# Tuning an antibody against bacterial acylphosphatase

The target is a bacterial acylphosphatase, a small enzyme that hydrolyses acyl phosphates. The site spans several strands and their neighbouring loops, and the binder is an antibody Fv.

Target sequence: METRCYTVTGRVQGVGFRFTARQTARKLEIKGWVRNNPDGSVTVLAHAERHALDALESFLQRGPYGARVDGVDVEIVENTDVGEEFHVRH

Starting design: VH: EVKLQESGPSLVKPSQTLSLTCSVTGDSITSGSWSWIRQFPGNRLEYMGFVNKNGKALYNPSLKSRISITRDTSKNQYYLDLNSVTTEDTAVYYCANKSLGYWGQGTTVTVSS VL: DIELTQSPATLSVTPGNSVSISCRASQSVELSPDFIMLFWYQQKSHESPRLLIKYRNQLLSGIPSRFSGSGSGTDFTLSINSVETEDLAVYFCQQRLTVIGTFGGGTKLEIK

Predicted starting complex, target first:
Amino acid sequence: METRCYTVTGRVQGVGFRFTARQTARKLEIKGWVRNNPDGSVTVLAHAERHALDALESFLQRGPYGARVDGVDVEIVENTDVGEEFHVRH
Amino acid sequence: EVKLQESGPSLVKPSQTLSLTCSVTGDSITSGSWSWIRQFPGNRLEYMGFVNKNGKALYNPSLKSRISITRDTSKNQYYLDLNSVTTEDTAVYYCANKSLGYWGQGTTVTVSS
Amino acid sequence: DIELTQSPATLSVTPGNSVSISCRASQSVELSPDFIMLFWYQQKSHESPRLLIKYRNQLLSGIPSRFSGSGSGTDFTLSINSVETEDLAVYFCQQRLTVIGTFGGGTKLEIK
């Protein structure tokens, strides 16, 4: 189990990214959240086993139809309350 | 351990292009994202932009039309080009990894006639 | 743009005393209540900046425990308990809520 903070850049807002990321994370039993940032990027905080996080990361690299993902940066983070489910944050 | 070293001219004339190189040792530049930051006289820091693992760059909007950050993976180097410089571009230029845990020593660039 | 305003601009202290440095953001830099995109740096003369604190309050390995970070919302503080002469430096805050993060203007700590 580890916690990853992903930053997704490109044309990734207004394309259903957060909704689709939540659906993907819930199927993988990942806890955390997804949020739009003021600069047009998207942050995903995810806590799960490595194999589930790797699967989520593959989705983030591709994005939903209509998105253009220019990059996905990851950082391992500690001491973050992720809650018990995966939510969209505003 | 990752080490970064800036190189390039210390004096550039107004209207010219400022070109700097960052040499990275201790890691492959394809494994991370790499930044340029500058510090003006009076200490103010400005994050200029970075190039990501896919070779794509993201720039500070204040510099968008003038800045280019590129890389050469065979030399393990990445570059800053800043076009149409003025005296206001006089600063210490740093390269750093994206997490800003590793910085170069900085190189002073003066823009003057 | 998220602006960061640091105060005071300069601070003088006698070794052994404690200090606090303020960083105020023009808007919230919280991704969640306990995940705050606020970072602190130390820069000694003729050196590059050194990252001290991540995510408001997480000290990097090797940073003395006399340093601490606190705050929430838009108001953040770097505290140095029992200042030592080696703490002479300029201190910067940075937000990373945006991918192109912004820095505060710096606070110069002088030792009497």
């Amino acid at each position: 189990m580890e916690t990853r903070c992903y930053t997704v850049t490109g044309r990734v807002q207004g394309v259903g990214f957060r909704f689709t990321a939540r659906q993907t994370a819930r199927k993988l039993e990942i806890k955390g959240w997804v949020r739009n940032n003021p600069d047009g990027s998207v942050t995903v905080l995810a806590h799960a086993e490595r194999h589930a996080l790797d699967a989520l990361e593959s989705f983030l690299q591709r994005g939903p139809y209509g998105a253009r993902v220019d990059g996905v940066d990851v950082e391992i983070v500690e001491n973050t309350d992720v809650g018990e489910e995966f939510h969209v944050r505003h | 351990e990752v080490k970064l070293q800036e190189s390039g001219p210390s004096l550039v004339k107004p209207s010219q292009t400022l070109s700097l190189t960052c040499s990275v040792t201790g890691d492959s530049i394809t494994s991370g994202s790499w930044s340029w930051i500058r510090q003006f006289p009076g200490n103010r820091l400005e994050y200029m932009g970075f190039v990501n693992k896919n070779g794509k760059a993201l720039y500070n909007p204040s510099l968008k039309s003038r800045i280019s950050i590129t890389r050469d993976t065979s030399k393990n180097q990445y570059y800053l080009d800043l076009n149409s410089v003025t005296t206001e571009d006089t600063a210490v230029y740093y390269c750093a990894n994206k997490s800003l845990g590793y910085w170069g020593q900085g190189t002073t660039v003066t823009v003057s006639s | 743009d998220i602006e960061l305003t640091q105060s005071p601009a300069t601070l003088s202290v006698t070794p052994g005393n404690s200090v606090s440095i303020s960083c105020r953001a023009s808007q919230s830099v919280e991704l969640s209540p306990d995940f705050i995109m606020l970072f602190w740096y130390q820069q000694k003369s003729h050196e590059s900046p050194r990252l001290l604190i991540k995510y408001r309050n997480q000290l990097l390995s090797g940073i003395p425990s006399r340093f601490s970070g606190s705050g929430s919302g838009t108001d953040f503080t770097l505290s140095i308990n029992s200042v030592e002469t080696e703490d002479l430096a300029v201190y910067f805050c940075q937000q990373r809520l945006t991918v192109i993060g912004t820095f505060g203007g710096g606070t110069k700590l002088e030792i009497k």

All structures here are computer models, and all effects on binding are predicted from them rather than measured. Numbering is sequential along each chain. Binder residues are marked VH or VL, and all others belong to the target.

The site combines a largely hydrophobic patch (Cys5, Trp33, Leu45, Val77), several acidic residues (Asp39, Asp70, Asp73, Glu75, Glu78) and the basic Arg35 and Arg89. Each round alters the best design so far and is compared with it.

## Round 1: VL Asp34 to Asn

VL Asp34, in CDR-L1, only brushes target Asn79. Is the Asn variant worse at binding than the starting design?

Prediction: No, it is better, and the mutation is kept. Asn has no lasting partner, and VL Tyr55 loses its hydrogen bond to target Glu75, so contacts do not explain the gain. Removing a negative charge near an acidic surface may help.

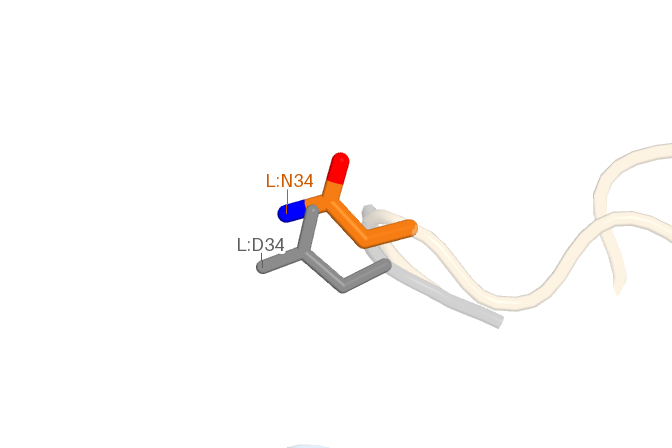
VL Asp34 to Asn, with no target residue near enough to draw; close-ups show the old side chain in gray, the new in orange and target residues in blue. These views use one predicted model apiece and draw its polar contacts as dashes; the text goes by what most predictions agree on, which may be fewer bonds.

## Round 2: VL Val99 to Ile

VL Val99, in CDR-L3, rests against target Thr9, and its backbone hydrogen-bonds to Asp39. Which word fits the Ile variant's binding: stronger or weaker?

Prediction: Weaker, so Val stays. Ile keeps the backbone bond but trades Thr9 for Thr7, Asp39 and Ser41, while VL Glu30 loses its backbone bond to target Arg35. The extra carbon may spoil a close fit.

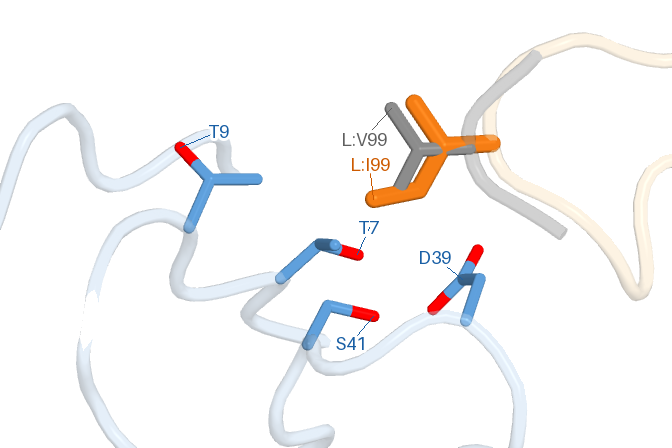
VL Val99 to Ile, with target Thr7, Thr9, Asp39 and Ser41.

## Round 3: VL Leu31 to Lys, VL Phe35 to Tyr and VL Tyr55 to Phe

In CDR-L1, VL Leu31 touches target Trp33, Arg35 and Thr43, and VL Phe35 covers Cys5, Trp33, Val77 and Thr80. VL Tyr55, in CDR-L2, also meets Val77. Is there any binding benefit from these mutations together?

Prediction: None. They are a large liability and are dropped. VL Lys31 hydrogen-bonds to Asn37 and Thr43 but brings its positive charge close to target Arg35. Both new rings stay on the hydrophobic patch, while VL Ser32 loses contact with Trp33. Charge repulsion is a plausible cause, though no single mutation can be blamed.

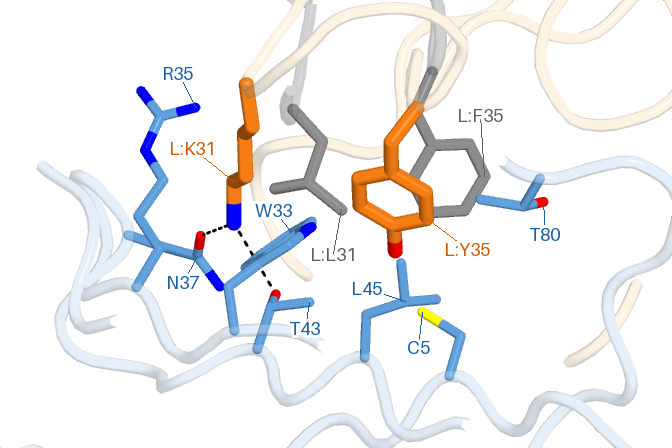
VL Leu31 to Lys and VL Phe35 to Tyr, with target residues including Trp33, Arg35, Asn37 and Thr43.

## Round 4: VH Leu58 to Tyr

VH Leu58, in CDR-H2, has no regular contact with the target. What is the net effect on binding when it becomes Tyr?

Prediction: A large net loss, so Leu stays. The variant cannot be placed reliably on the target. The larger ring might disturb its own loop, but the contacts offer no explanation.

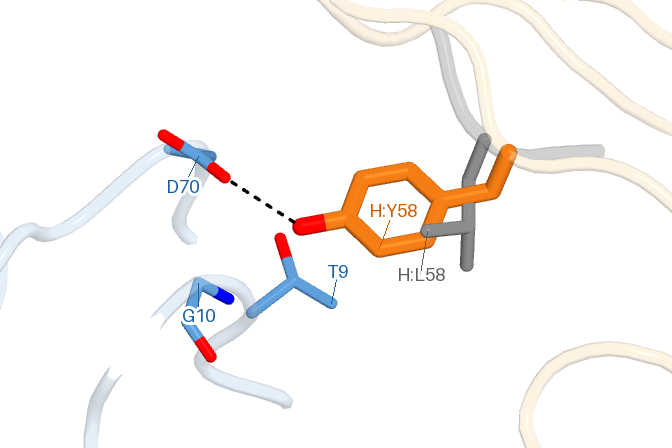
VH Leu58 to Tyr, with target Thr9, Gly10 and Asp70.

## Round 5: VL Gln58 to Tyr

VL Gln58, in CDR-L2, hydrogen-bonds to the backbone of target Glu78. How does Tyr here affect recognition of the target?

Prediction: Recognition suffers, and Gln stays. Tyr lies against Glu78 and hydrogen-bonds to it, and VL Lys54 gains a salt bridge to Glu75. These apparently fail to replace the original bond to the target's backbone.

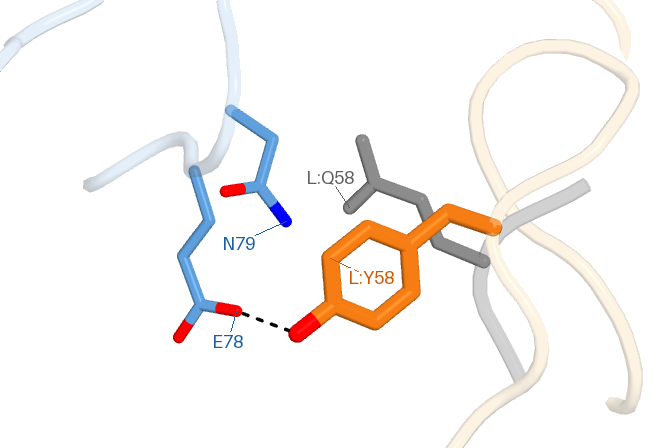
VL Gln58 to Tyr, with target Glu78 and Asn79.

## Round 6: VL Val99 to Arg

VL Val99 links CDR-L3 to target Thr9 and Asp39. Is the Arg variant worse at binding than the best design so far?

Prediction: Yes, far worse, and it is discarded. No dependable bound arrangement emerges. Although Asp39 could attract Arg, this result and the one for Ile suggest little room beyond a valine.

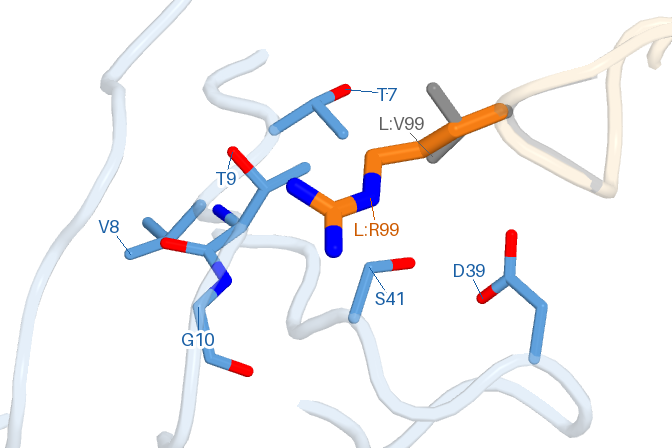
VL Val99 to Arg, laid onto the earlier design's pose, with target residues including Thr7, Thr9, Asp39 and Ser41.

## Round 7: VL Gln58 to Trp

Here a broad indole ring replaces the CDR-L2 amide that bonds to the backbone of target Glu78. Is the Trp variant's binding stronger or weaker?

Prediction: Weaker, so Gln remains. Trp spreads over Val77, Glu78 and Asn79, and VL Lys54 again pairs with Glu75. As with Tyr, added surface contact seems worth less than the lost backbone bond.

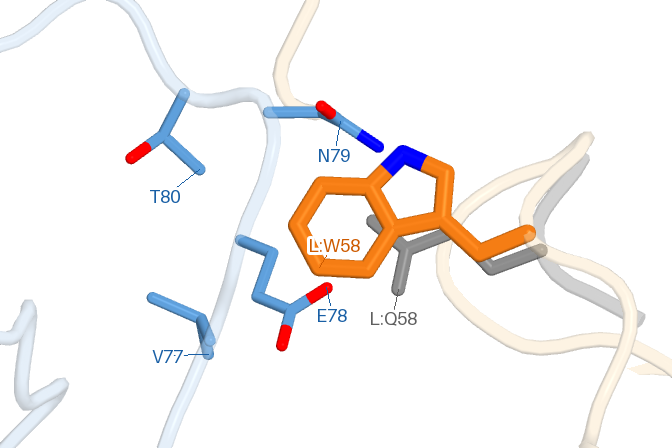
VL Gln58 to Trp, with target Val77, Glu78, Asn79 and Thr80.

## Round 8: VL Phe35 to Leu

VL Phe35 reaches from CDR-L1 to target Cys5, Trp33, Val77 and Thr80. Does Leu bring any binding benefit?

Prediction: None. It is a liability, and Phe stays. Leu reaches only Val77, and contacts from VL Glu30, VL Ser32 and VL Thr98 are lost. Leu is hydrophobic but probably too small to span the patch.

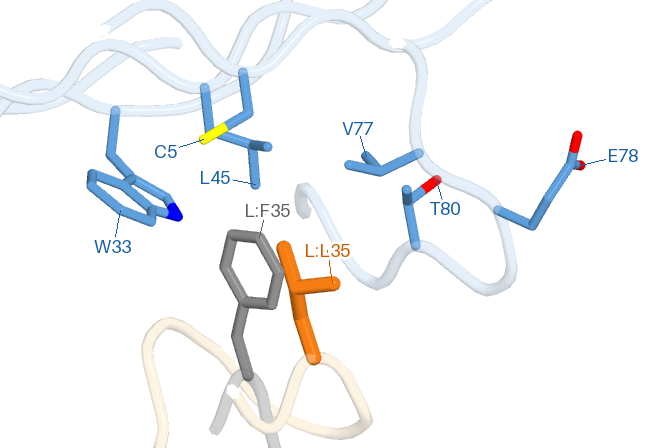
VL Phe35 to Leu, with target residues including Cys5, Trp33, Val77 and Thr80.

## Round 9: VH Lys56 to Leu

VH Lys56, in CDR-H2, forms a salt bridge with target Asp70. What is the net effect on binding of changing it to Leu?

Prediction: Essentially none, so Lys is retained. Leu leans against Asp70 without pairing charges. The salt bridge may add little, as is common when water competes for both partners.

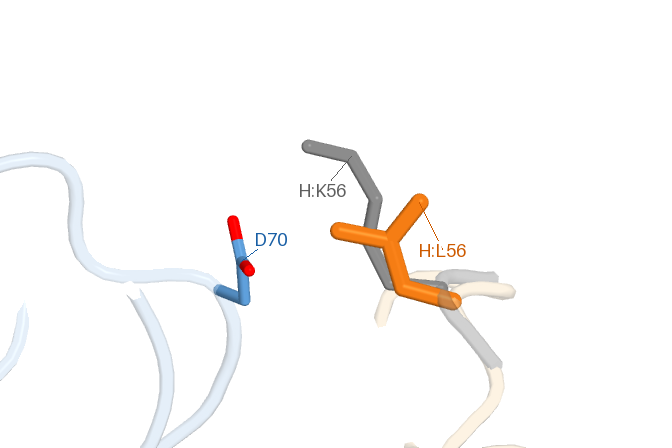
VH Lys56 to Leu, with target Asp70.

## Round 10: VL Phe35 to Arg

A long, charged side chain replaces the CDR-L1 ring that covers target Cys5, Trp33, Val77 and Thr80. What does this do to recognition?

Prediction: Recognition looks essentially the same, and Phe stays. The new Arg touches Val77 and forms a salt bridge with Glu75, while some VH contacts with Asp70 and Asp73 disappear. The charge pair, which Leu cannot make, may offset the lost packing.

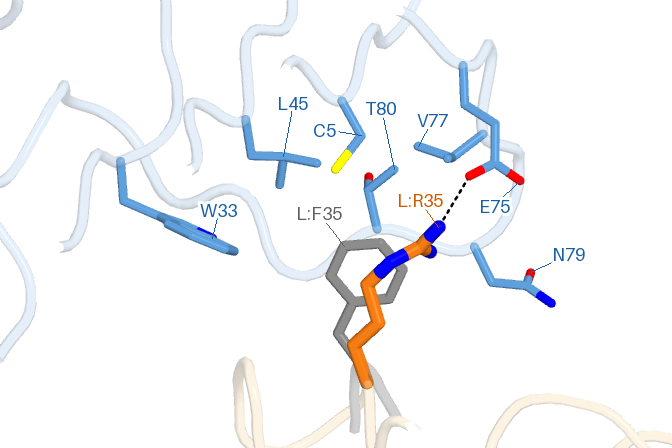
VL Phe35 to Arg, with target residues including Trp33, Glu75 and Val77.

## Round 11: VL Val29 to Leu

VL Val29, in CDR-L1, makes no persistent contact with the target. Is the Leu variant worse at binding than the best design so far?

Prediction: No, it is better, and Leu is carried forward. It has no steady partner either, but nearby VL Ser32 gains a hydrogen bond to target Trp33. Leu may act indirectly by adjusting the loop's shape.

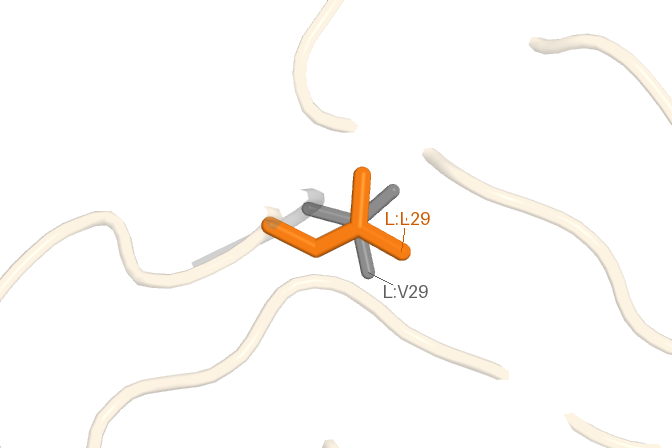
VL Val29 to Leu, with no target residue near enough to draw.

## Round 12: VL Met37 to Lys

VL Met37, also in CDR-L1, does not consistently reach the target. Which describes the Lys variant's binding: stronger or weaker?

Prediction: Stronger, and Lys is kept. It only grazes Cys5, Thr7 and Thr43, while target Asp73 loses a hydrogen bond from VH Ser33 and packing from VH Lys98. These contacts do not explain the gain, though added positive charge may suit the acidic site.

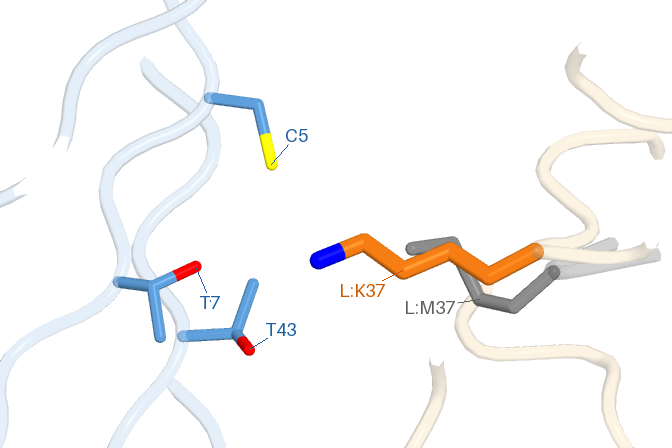
VL Met37 to Lys, with target Cys5, Thr7 and Thr43.

## Round 13: VH Asn52 to Lys, VL Phe35 to Trp and VL Leu97 to Phe

VH Asn52, in CDR-H2, hydrogen-bonds to the backbone of target Asp70. VL Phe35 covers the hydrophobic patch, and VL Leu97, in CDR-L3, sits against Pro38. Is there any binding benefit from this combination?

Prediction: None. It is a severe liability and is discarded. Modelling yields no convincing complex. All three side chains grow, so crowding is possible, but their effects cannot be separated.

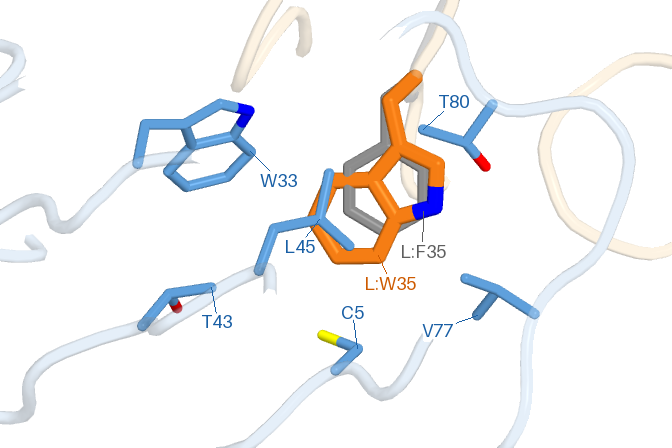
VL Phe35 to Trp, with target residues including Cys5, Trp33, Leu45 and Val77.

## Round 14: VL Leu31 to Val

VL Leu31, in CDR-L1, now touches target Trp33 and Thr43, and its backbone bonds to Arg89. What is the net effect on binding of shortening it to Val?

Prediction: A net loss, so Leu stays. Val touches Trp33 and Arg35, and the backbone bond moves to Arg35. It no longer meets Thr43, which suggests that reach matters here.

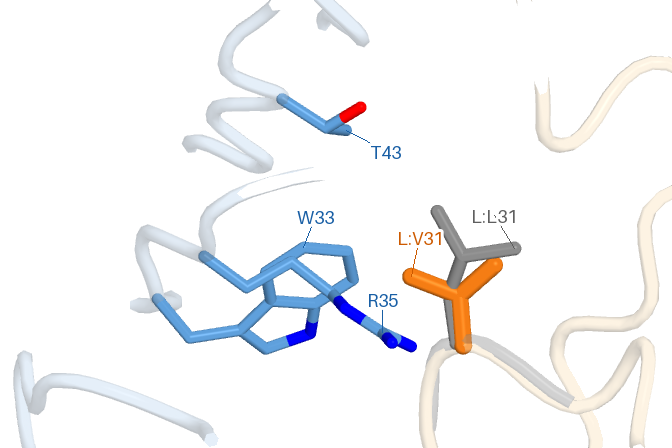
VL Leu31 to Val, with target Trp33, Arg35 and Thr43.

## Round 15: VL Phe35 to Gly

In CDR-L1, VL Phe35 now contacts target Cys5, Trp33, Leu45, Val77 and Thr80. How does removing its side chain affect recognition?

Prediction: Recognition suffers greatly, and Phe stays. The variant finds no well-defined position on the target. Gly presumably leaves the patch uncovered and may also loosen the loop.

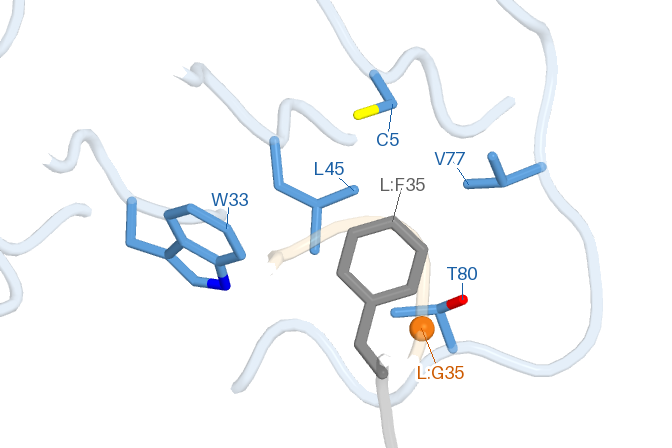
VL Phe35 to Gly, laid onto the earlier design's pose, with target Cys5, Trp33, Leu45, Val77 and Thr80.

## Round 16: VL Phe35 to Tyr

This mutation, now made alone, adds a hydroxyl to the ring on the hydrophobic patch. Is the Tyr variant worse at binding than the best design so far?

Prediction: No, it is about equivalent, and Phe is retained. The binder shifts, with Tyr touching Cys5 and Val77 and hydrogen-bonding to Glu75. CDR-L1 gains bonds to Thr80 and VL Lys37 pairs with Glu75, but VL Ser32 leaves Trp33 and VH Lys56 loses its salt bridge. Gains and losses appear to cancel.

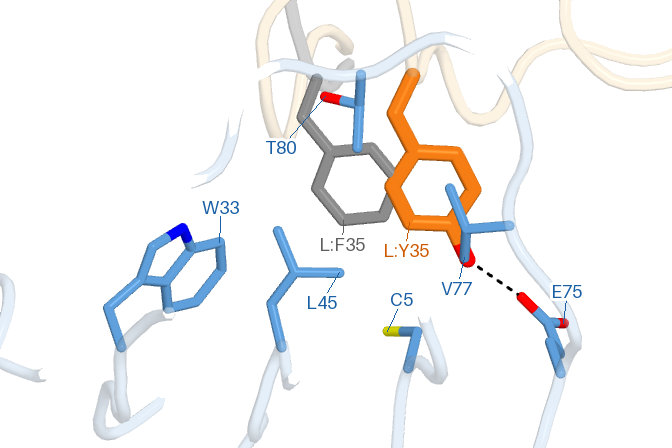
VL Phe35 to Tyr, with target residues including Cys5, Trp33, Glu75 and Val77.

## Round 17: VL Glu30 to Asp, VL Leu31 to Met and VL Leu97 to Val

In CDR-L1, the backbone of VL Glu30 bonds to target Arg35, while VL Leu31 touches Trp33 and Thr43 and bonds through its backbone to Arg89. VL Leu97, in CDR-L3, meets Pro38. Is the combined variant's binding stronger or weaker?

Prediction: Stronger, and all three mutations are kept. VL Asp30 and VL Val97 preserve the earlier contacts. VL Met31 lies against Trp33, Arg35 and Thr43, with its backbone bond now to Arg35. Its flexible side chain may fit better, but the gain can only be credited to the set.

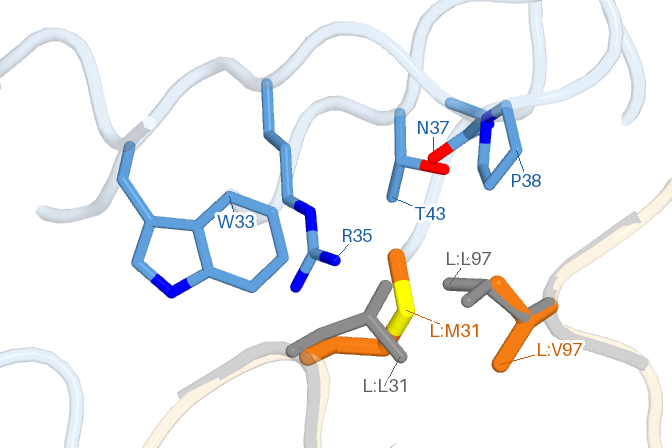
VL Leu31 to Met and VL Leu97 to Val, with target Trp33, Arg35, Asn37, Pro38 and Thr43.

## The resulting design

Round 17 gives the best design overall, predicted to bind far better than the start, with a confidently modelled interface. Its mutations are all in VL: Val29 to Leu, Glu30 to Asp, Leu31 to Met, Asp34 to Asn, Met37 to Lys and Leu97 to Val.

Final design: VH: EVKLQESGPSLVKPSQTLSLTCSVTGDSITSGSWSWIRQFPGNRLEYMGFVNKNGKALYNPSLKSRISITRDTSKNQYYLDLNSVTTEDTAVYYCANKSLGYWGQGTTVTVSS VL: DIELTQSPATLSVTPGNSVSISCRASQSLDMSPNFIKLFWYQQKSHESPRLLIKYRNQLLSGIPSRFSGSGSGTDFTLSINSVETEDLAVYFCQQRVTVIGTFGGGTKLEIK

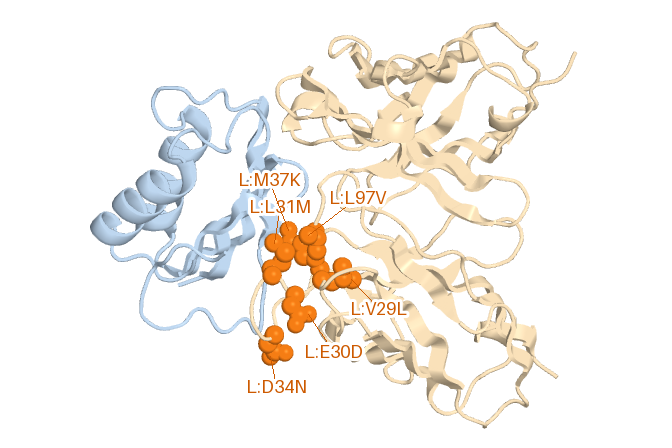
The final complex, with the target in pale blue, the binder in pale orange and side chains that differ from the start as orange spheres.

## What this target wants from a binder

The predictions favor an interface built around CDR-L1. VL Phe35 covers the hydrophobic patch, and Tyr or Arg roughly match it while engaging target Glu75. VL position 31 suits a nonpolar side chain, Leu or Met, long enough to reach both Trp33 and Thr43. Residues with little direct contact also matter: VL Leu29 may shape the loop, while VL Asn34 and VL Lys37 shift its charge in the positive direction beside an acidic site.

Elsewhere, the predictions favor compact VL Val99 against Thr9 and VL Gln58 bonded to the backbone of Glu78. VH Asn52 bonds to the backbone of Asp70, and VH Lys56, VH Lys98 and framework VL Lys54 pair with Asp70, Asp73 and Glu75 respectively, although VH position 56 also tolerates Leu.

The predictions argue against Leu or Gly at VL position 35, Val at VL position 31, large aromatics at position 58 of either chain, and side chains larger than Val at VL position 99. Positive charge beside target Arg35 is also suspect, though that evidence comes only from combined mutations.